# Side-chain substitutions in a minibinder against a DUF3791 protein

The target is a DUF3791 domain-containing protein from Phocaeicola.

Target sequence: MLHRKLNTRGLDAFSESDEERMSKIIIFAYVSSTAVDMDYDIKDKMEWTIIFIREFGRKYGLSMKQAFNYLSRFKGIDFIDRHYDYVHTQSFASMVDDIAEYCHRHGGALV

Starting binder sequence: PSPIEEGLRELFALLKRRARAFLREVLRVRRAGGSPSEVRQGALPRLVDVHETVEEILRLQEIRRRAR

Modelled complex:
């Protein structure tokens, strides 16, 4: 149990490093989602998927938004959703390669 | 304030707005009777926005650190 109650003013009041401040804003977003009875399994999938999008973008020189739009358009997000039990057990590097190939077969092209 | 410090202030304000938008989207889909899968699909784009803003802040902080 990370937090019982948060508000945005609490996030602004901290005298912390910017990295810690950002972490608390992200945690606040997740805690607030849990407060609306979000399933742990859904939260876990979302966290894994966000890290994957970041690593995909890093490999192909894309922003997170660009990577997400590409993965959404060419069935990459759908692949993760359908095969999560397998996908999350693999390394991010391996899955980036595999899902990039999958997207390519569905019409994607990365330069 | 310097352009870098002004940019950081704006990005932190944006991050807060995007975190609120994420929460609102989760609640919107839940109130519409959305399944857990529908909540995830509906809210994921807003969560990507949050994390993209985090990446921008980190980039600008690095620029500031090198400038000192």
């Amino acid at each position: 149990m990370l937090h019982r109650k948060l508000n945005t003013r609490g996030l602004d009041a901290f005298s912390e490093s910017d990295e810690e401040r950002m972490s608390k804003i992200i945690i606040f977003a997740y805690v607030s989602s849990t407060a609306v009875d979000m399933d742990y399994d859904i939260k876990d999938k979302m966290e894994w998927t966000i890290i994957f999008i970041r690593e995909f973008g890093r490999k192909y020189g894309l922003s997170m938004k660009q990577a997400f739009n590409y993965l959404s358009r060419f069935k990459g997000i759908d692949f993760i959703d359908r095969h999560y039990d397998y996908v999350h057990t693999q390394s991010f590097a391996s899955m980036v390669d595999d899902i990039a190939e999958y997207c390519h077969r569905h019409g994607g092209a990365l330069v | 304030p310097s352009p870098i410090e002004e940019g950081l202030r704006e990005l932190f304000a944006l991050l807060k707005r995007r975190a609120r938008a994420f929460l609102r989207e989760v609640l919107r889909v839940r109130r519409a009777g959305g399944s857990p899968s529908e909540v995830r699909q509906g809210a994921l784009p807003r969560l990507v926005d949050v994390h993209e803003t985090v990446e921008e802040i980190l980039r600008l902080q690095e620029i500031r650190r090198r400038a000192r």

Every structure and binding outcome described here is a computational prediction, not a measurement.

## Trial 1

Changing binder leucine 44 to isoleucine is predicted to destabilize the complex, so the starting design remains the baseline. Leu44, on the binder's second helix, rests against target Thr49, Ile50 and Phe68, whereas the variant has no reliable placement. Isoleucine is equally large but branches nearer the backbone, which may suit both this surface and the helix less well.

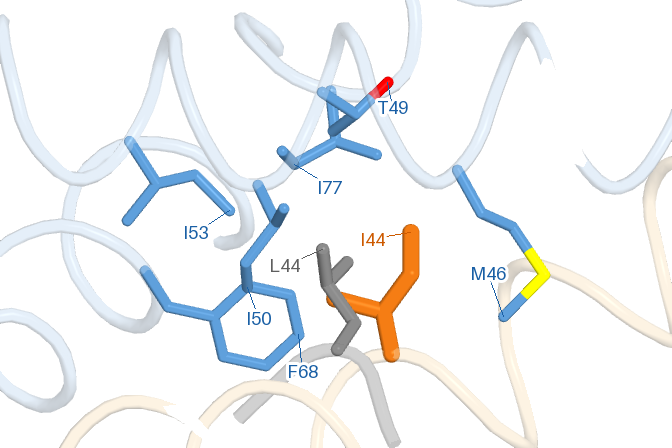
Leucine 44 to isoleucine, with the old side chain gray, the new one orange and target residues, including Thr49, Ile50 and Phe68, blue. Only one of the repeated predictions is pictured each time, with dashes for its possible hydrogen bonds; the discussion ignores those that don't recur across predictions.

## Trial 2

Substituting glutamine 41 to aspartate lowers predicted affinity. Binder Gln41, also on helix 2, only grazes target Asp81. The variant's position is uncertain, but repulsion between two neighboring carboxylates is a plausible cause.

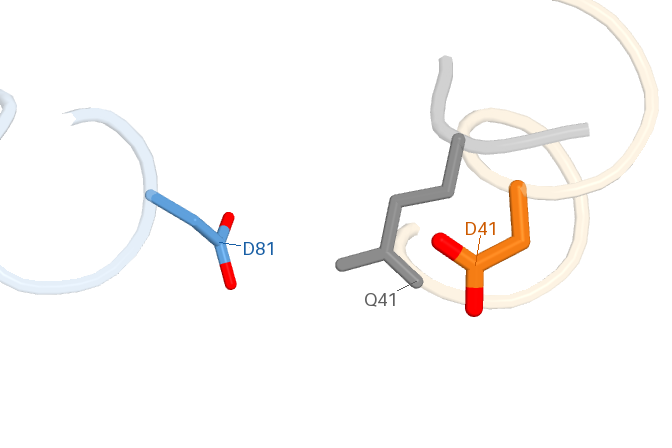
Glutamine 41 to aspartate, beside target Asp81.

## Trial 3

The substitution of isoleucine 57 to phenylalanine is expected to hurt. Binder Ile57 meets target Met22 from late in helix 2. No dependable arrangement emerges for the variant; perhaps the rigid ring needs more room than this contact allows.

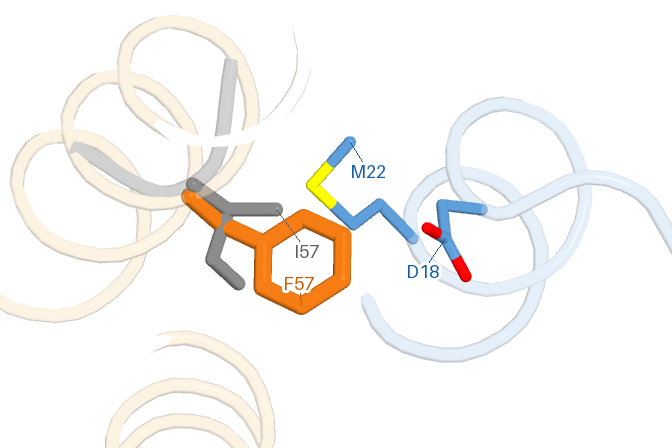
Isoleucine 57 to phenylalanine, overlaid on the baseline pose near target Asp18 and Met22.

## Trial 4

Together, phenylalanine 12 to aspartate, leucine 23 to phenylalanine and leucine 47 to valine are predicted to destabilize the complex. On binder helix 1, Phe12 touches target Asp18, Arg21 and Met22, and Leu23 touches target Ser32. On helix 2, Leu47 lies against target Tyr30, Met46 and Ile50. The variant cannot be placed with confidence. An acid near target Asp18 or reduced nonpolar contact could be responsible, but the effects are not separable.

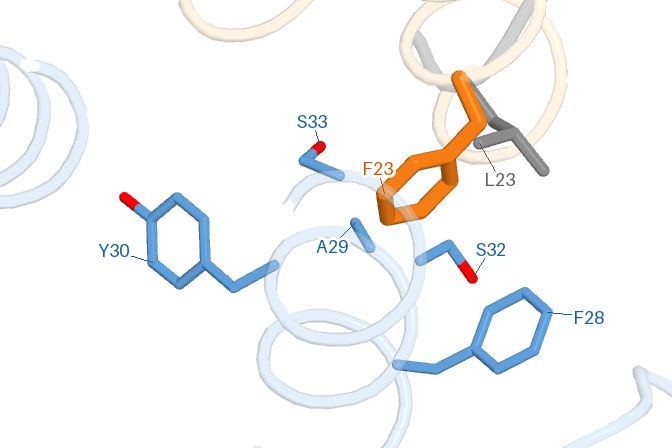
Leucine 23 to phenylalanine, overlaid on the baseline pose near target Ala29, Tyr30 and Ser32.

## Trial 5

With phenylalanine 12 to glutamine, leucine 15 to phenylalanine and arginine 40 to histidine, predicted affinity rises sharply. All three enter the baseline.

Binder Arg40, early in helix 2, lies along target Ile42, Lys45 and Met46 and forms a salt bridge with Asp81. His40 gives up that bridge and the Ile42 contact, but still touches the other three residues and hydrogen-bonds to target Thr49. Binder Gln12 loses the contacts of Phe12, while position 15 moves from target Met22 and Ile25 to Ile26.

The binder also shifts: its Ser37 gains a hydrogen bond to target Asp81, its Gln41 reaches target Ile77, and its Arg18 moves away from the like charge of target Lys65. A compact ring at position 40 may allow better seating, although no single substitution can be credited here.

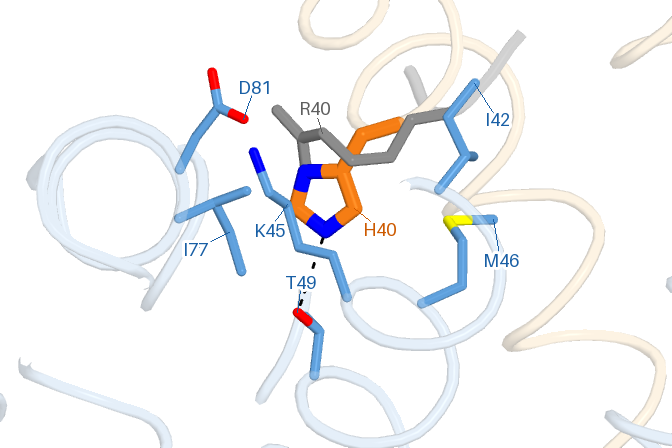
Arginine 40 to histidine, among target Lys45, Met46, Thr49 and Asp81.

## Trial 6

Combining phenylalanine 22 to isoleucine, leucine 23 to tyrosine and leucine 47 to alanine is expected to hurt relative to the new baseline. As the binder shifts, its position 22 leaves target Met46 for Tyr30, and its position 23 leaves target Tyr30 and Thr34 for Val36. Binder Ala47 still touches target Met46 and Ile50, but with only a methyl group. Poorer coverage of Met46 is one possible explanation.

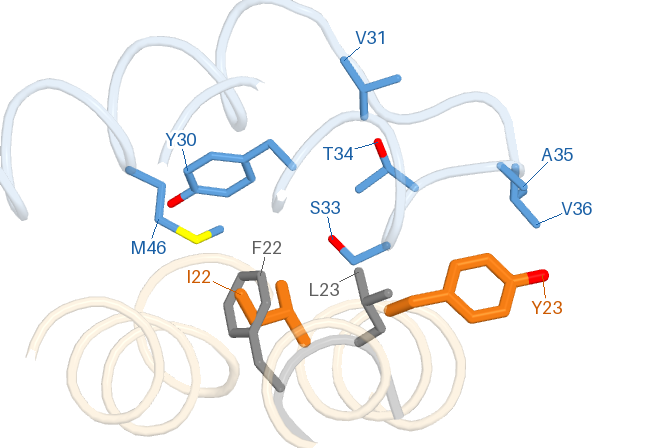
Leucine 23 to tyrosine and phenylalanine 22 to isoleucine, with target Tyr30, Thr34, Val36 and Met46.

## Trial 7

Glutamine 41 to arginine, leucine 47 to methionine and valine 48 to tryptophan are jointly predicted to destabilize the complex severely. In the baseline, binder Gln41 hydrogen-bonds to target Asp81, Leu47 covers target Met46 and Ile50, and Val48 nestles among target Ile50, Met64 and Phe68. The variant's binding geometry is unresolved. Tryptophan may overfill the space that valine occupies, though the other changes could contribute.

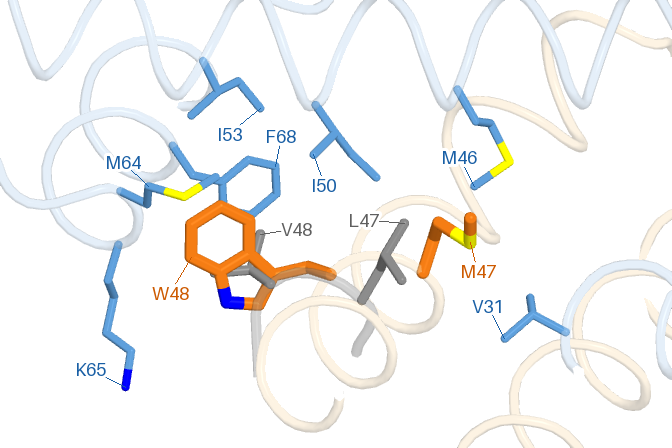
Valine 48 to tryptophan and leucine 47 to methionine, with target Met46, Ile50, Met64 and Phe68.

## Trial 8

After leucine 27 to phenylalanine, serine 37 to glutamate and valine 48 to alanine, predicted affinity falls steeply. Binder Leu27 has no consistent target partner, but Ser37 hydrogen-bonds to target Asp81 and Val48 fills a nonpolar patch. Without a trustworthy model of the variant, repulsion from Asp81 and an underfilled patch both remain conjectures.

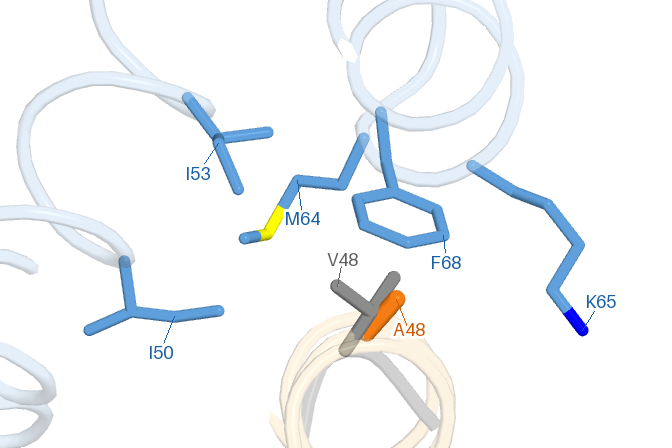
Valine 48 to alanine, overlaid on the baseline pose near target Ile50, Met64 and Phe68.

## Trial 9

Changing histidine 40 to phenylalanine is predicted to stabilize the complex greatly, and this variant becomes the baseline. Binder Phe40 keeps the contacts with target Lys45, Met46, Thr49 and Asp81 but cannot hydrogen-bond to Thr49. Its larger, less polar ring probably compensates by burying methionine and the carbon portions of lysine and threonine. In the adjusted pose, binder Glu55 gains a salt bridge with target Arg54, while binder Leu23 leaves target Thr34.

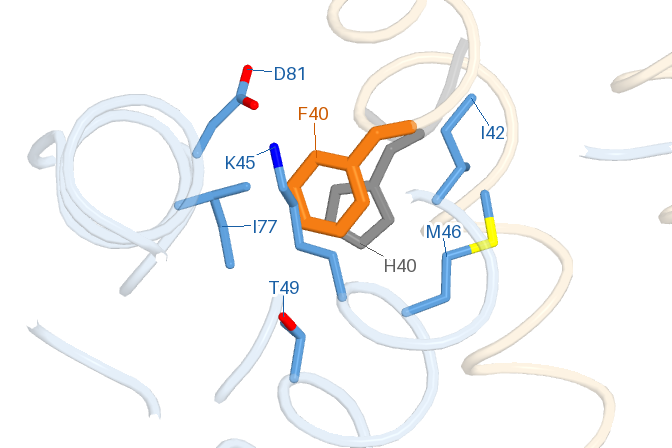
Histidine 40 to phenylalanine, among target Lys45, Met46, Thr49 and Asp81.

## Trial 10

Leucine 23 to asparagine leaves predicted affinity about the same and is not retained. Binder Leu23 only brushes target Ser32, whereas Asn23 hydrogen-bonds to target Thr34; meanwhile binder Phe15 loses target Ile25. A new hydrogen bond often gains little because it replaces bonds to water, which may be the case here.

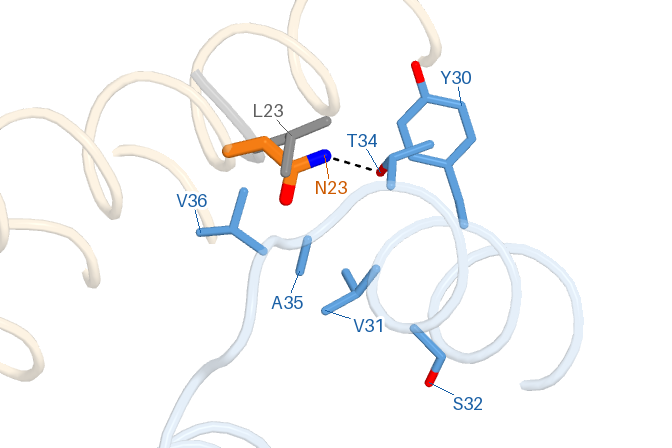
Leucine 23 to asparagine, near target Ser32 and Thr34.

## Trial 11

Alanine 19 to leucine, phenylalanine 40 to serine and histidine 51 to leucine are together expected to hurt badly. Binder Ala19 makes no lasting contact, while His51 sits against target Ile50 and Met64. The variant finds no well-defined position. Serine cannot cover the surface that Phe40 does, making it a likely contributor, although this trial does not isolate it.

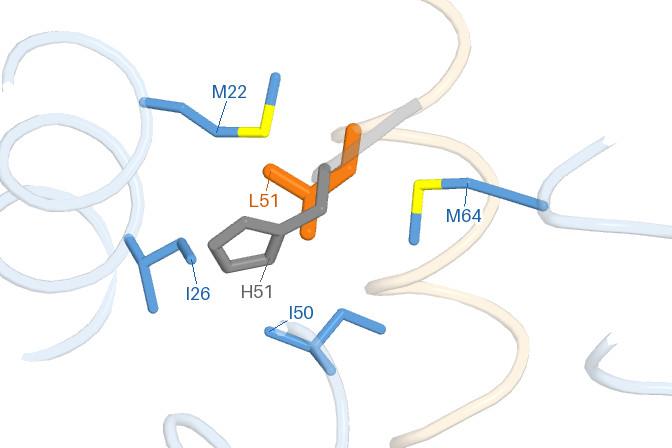
Histidine 51 to leucine, with target Met22, Ile26, Ile50 and Met64.

## Trial 12

With phenylalanine 15 to tyrosine, leucine 44 to glutamine and glutamine 61 to methionine, predicted affinity falls sharply. Binder Phe15 touches target Ile25, Gln61 skims target Asp18, and Leu44 sits among target Thr49, Phe68 and Ile77. The new contacts are too uncertain to read, but burying a polar amide in the largely nonpolar site of Leu44 could be costly.

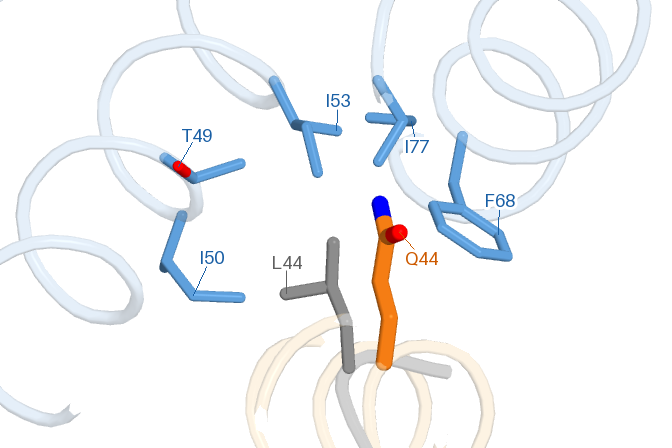
Leucine 44 to glutamine, overlaid on the baseline pose near target Thr49, Phe68 and Ile77.

## Trial 13

Returning glutamine 12 to phenylalanine is expected to make little difference, and the baseline keeps glutamine. Binder Gln12 now touches target Ile25; Phe12 instead meets target Glu19 and Met22, while binder Phe15 slips off Ile25. These alternative contacts appear roughly equivalent.

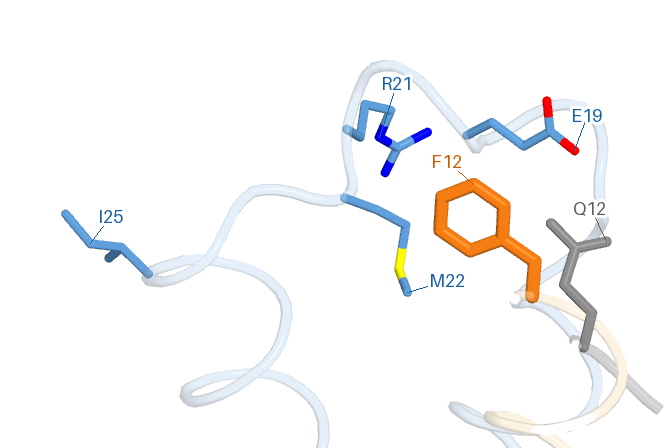
Glutamine 12 to phenylalanine, with target Glu19, Arg21, Met22 and Ile25.

## Trial 14

Phenylalanine 40 to isoleucine is predicted to destabilize the complex strongly. Binder Ile40 keeps target Lys45 and Met46 and adds Ile42, but no longer reaches Thr49 or Asp81. Binder Gln41 also loses its hydrogen bond to target Asp81. Hydrophobicity alone therefore seems insufficient: the site appears to favor the reach and flat face of a ring.

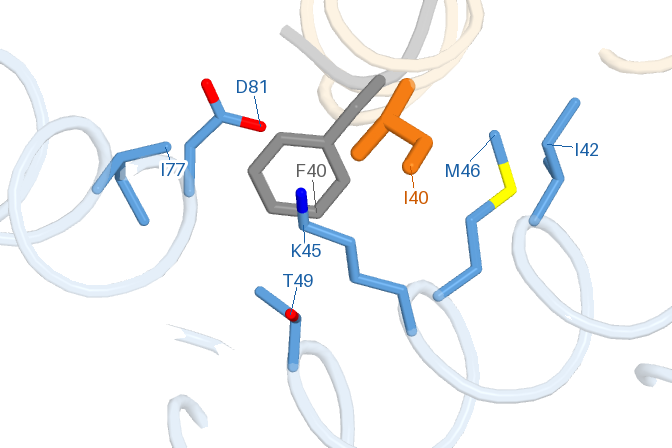
Phenylalanine 40 to isoleucine, among target Ile42, Lys45, Met46, Thr49 and Asp81.

## Trial 15

Reverting phenylalanine 15 to leucine leaves predicted affinity essentially unchanged, so the baseline stands. Binder Phe15 touches target Ile25, while Leu15 has no persistent partner, suggesting that this contact is dispensable. With trial 13, this points to position 40 as the main source of the gain in trial 5, although both reversions are tested alongside Phe40 rather than His40.

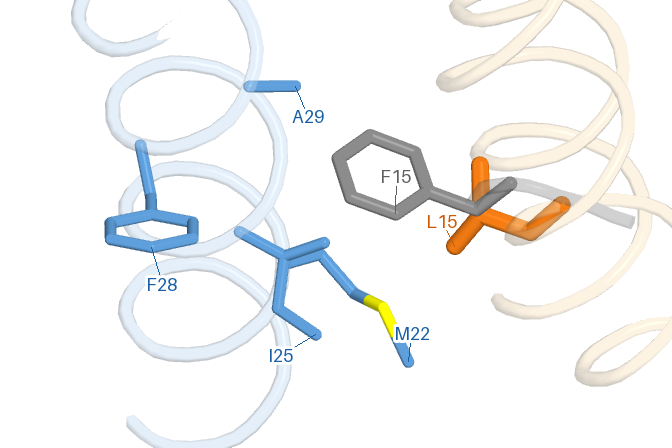
Phenylalanine 15 to leucine, near target Met22, Ile25, Phe28 and Ala29.

## Trial 16

The combination of lysine 16 to arginine, phenylalanine 22 to leucine and glutamine 61 to glutamate is expected to hurt. Binder position 16 stays free of the target, Leu22 loses the ring's contact with target Met46, and Glu61 loses a marginal contact with target Asp18. Binder Ala43, Leu44 and Val48 gain contacts as the pose shifts, while Phe15 and Glu55 lose some. Removing the ring from Met46 or placing an acid near Asp18 may explain the decline.

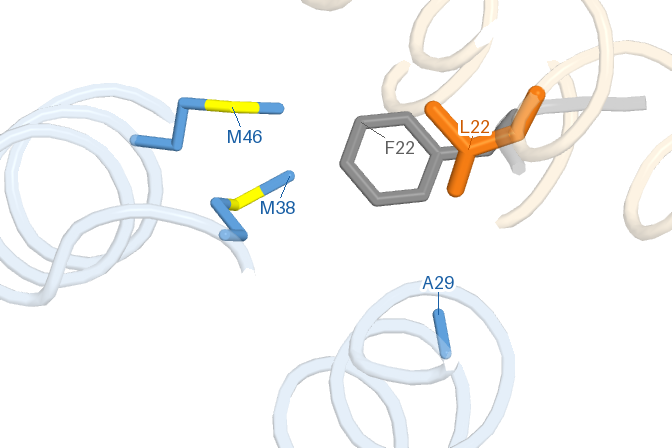
Phenylalanine 22 to leucine, with target Ala29, Met38 and Met46.

## Trial 17

Predicted affinity holds steady on changing leucine 47 to tyrosine, and leucine stays in the baseline. Binder Tyr47 preserves the contacts with target Met46 and Ile50 and adds a hydrogen bond to target Glu47. The site apparently accepts a ring, with some repositioning, but the extra bond brings no evident advantage.

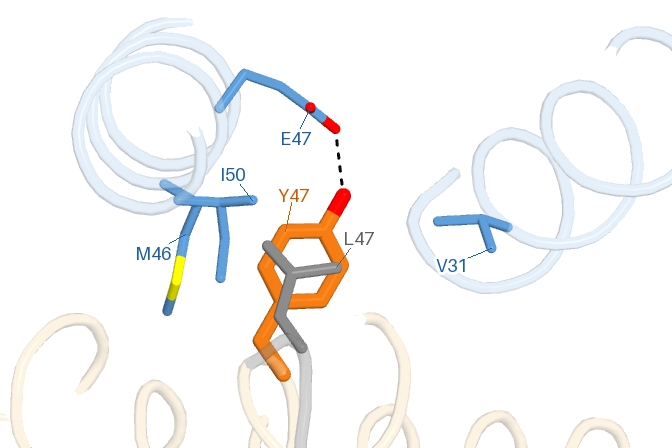
Leucine 47 to tyrosine, with target Met46, Glu47 and Ile50.

## Trial 18

Alanine 43 to glycine is expected neither to help nor to hurt, and is not carried forward. Either residue at this helix 2 position makes only glancing contact with target Met46. Glycine usually weakens a helix, but a new contact between binder Leu44 and target Ile50 may offset that cost.

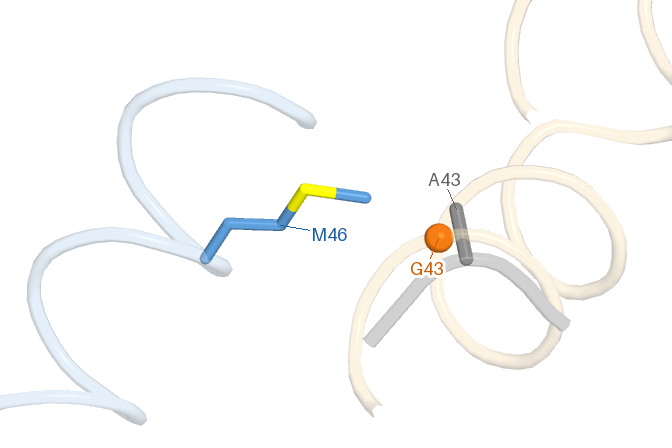
Alanine 43 to glycine, beside target Met46.

## The resulting design

The best design is that of trial 9, with predicted affinity far above the start. It carries phenylalanine 12 to glutamine, leucine 15 to phenylalanine and arginine 40 to phenylalanine.

Final binder sequence: PSPIEEGLRELQALFKRRARAFLREVLRVRRAGGSPSEVFQGALPRLVDVHETVEEILRLQEIRRRAR

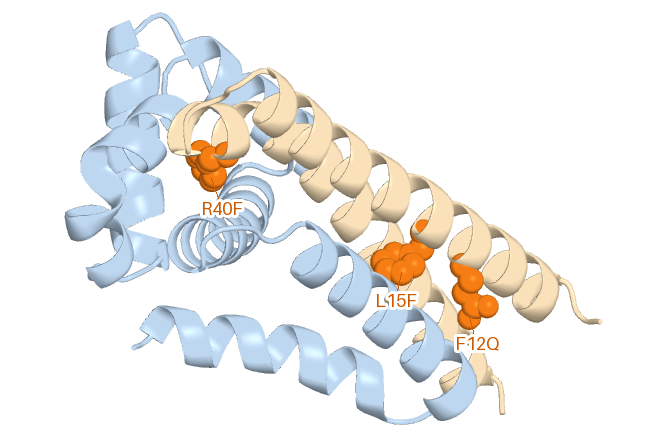
The final complex, with the target pale blue, the binder pale orange and side chains that differ from the start as orange spheres.

## What the target favors

The predictions favor an interface carried mainly by binder helix 2. The clearest preference is for phenylalanine at position 40, spanning target Lys45, Met46, Thr49 and Asp81; histidine and isoleucine both fare much worse. Binder position 44 prefers leucine to isoleucine, while position 47 accepts leucine or tyrosine.

Evidence from combined substitutions is weaker, but supports keeping binder Phe22 against target Met46, and binder Val48 and His51 on the nonpolar surface formed by target Ile50, Met64 and Phe68. Around this core, the modelled complex has neutral hydrogen-bond donors at binder positions 37 and 41 facing target Asp81. Binder Asp49, Glu55 and Arg64 form salt bridges with target Lys65, Arg54 and Asp18, respectively, though none is tested directly. Binder positions 12, 15 and 23 tolerate the single substitutions tried.

The predictions argue against an acid facing target Asp81 or phenylalanine at binder position 57 and, more tentatively, against a polar residue at 44 or a large change in size at 48.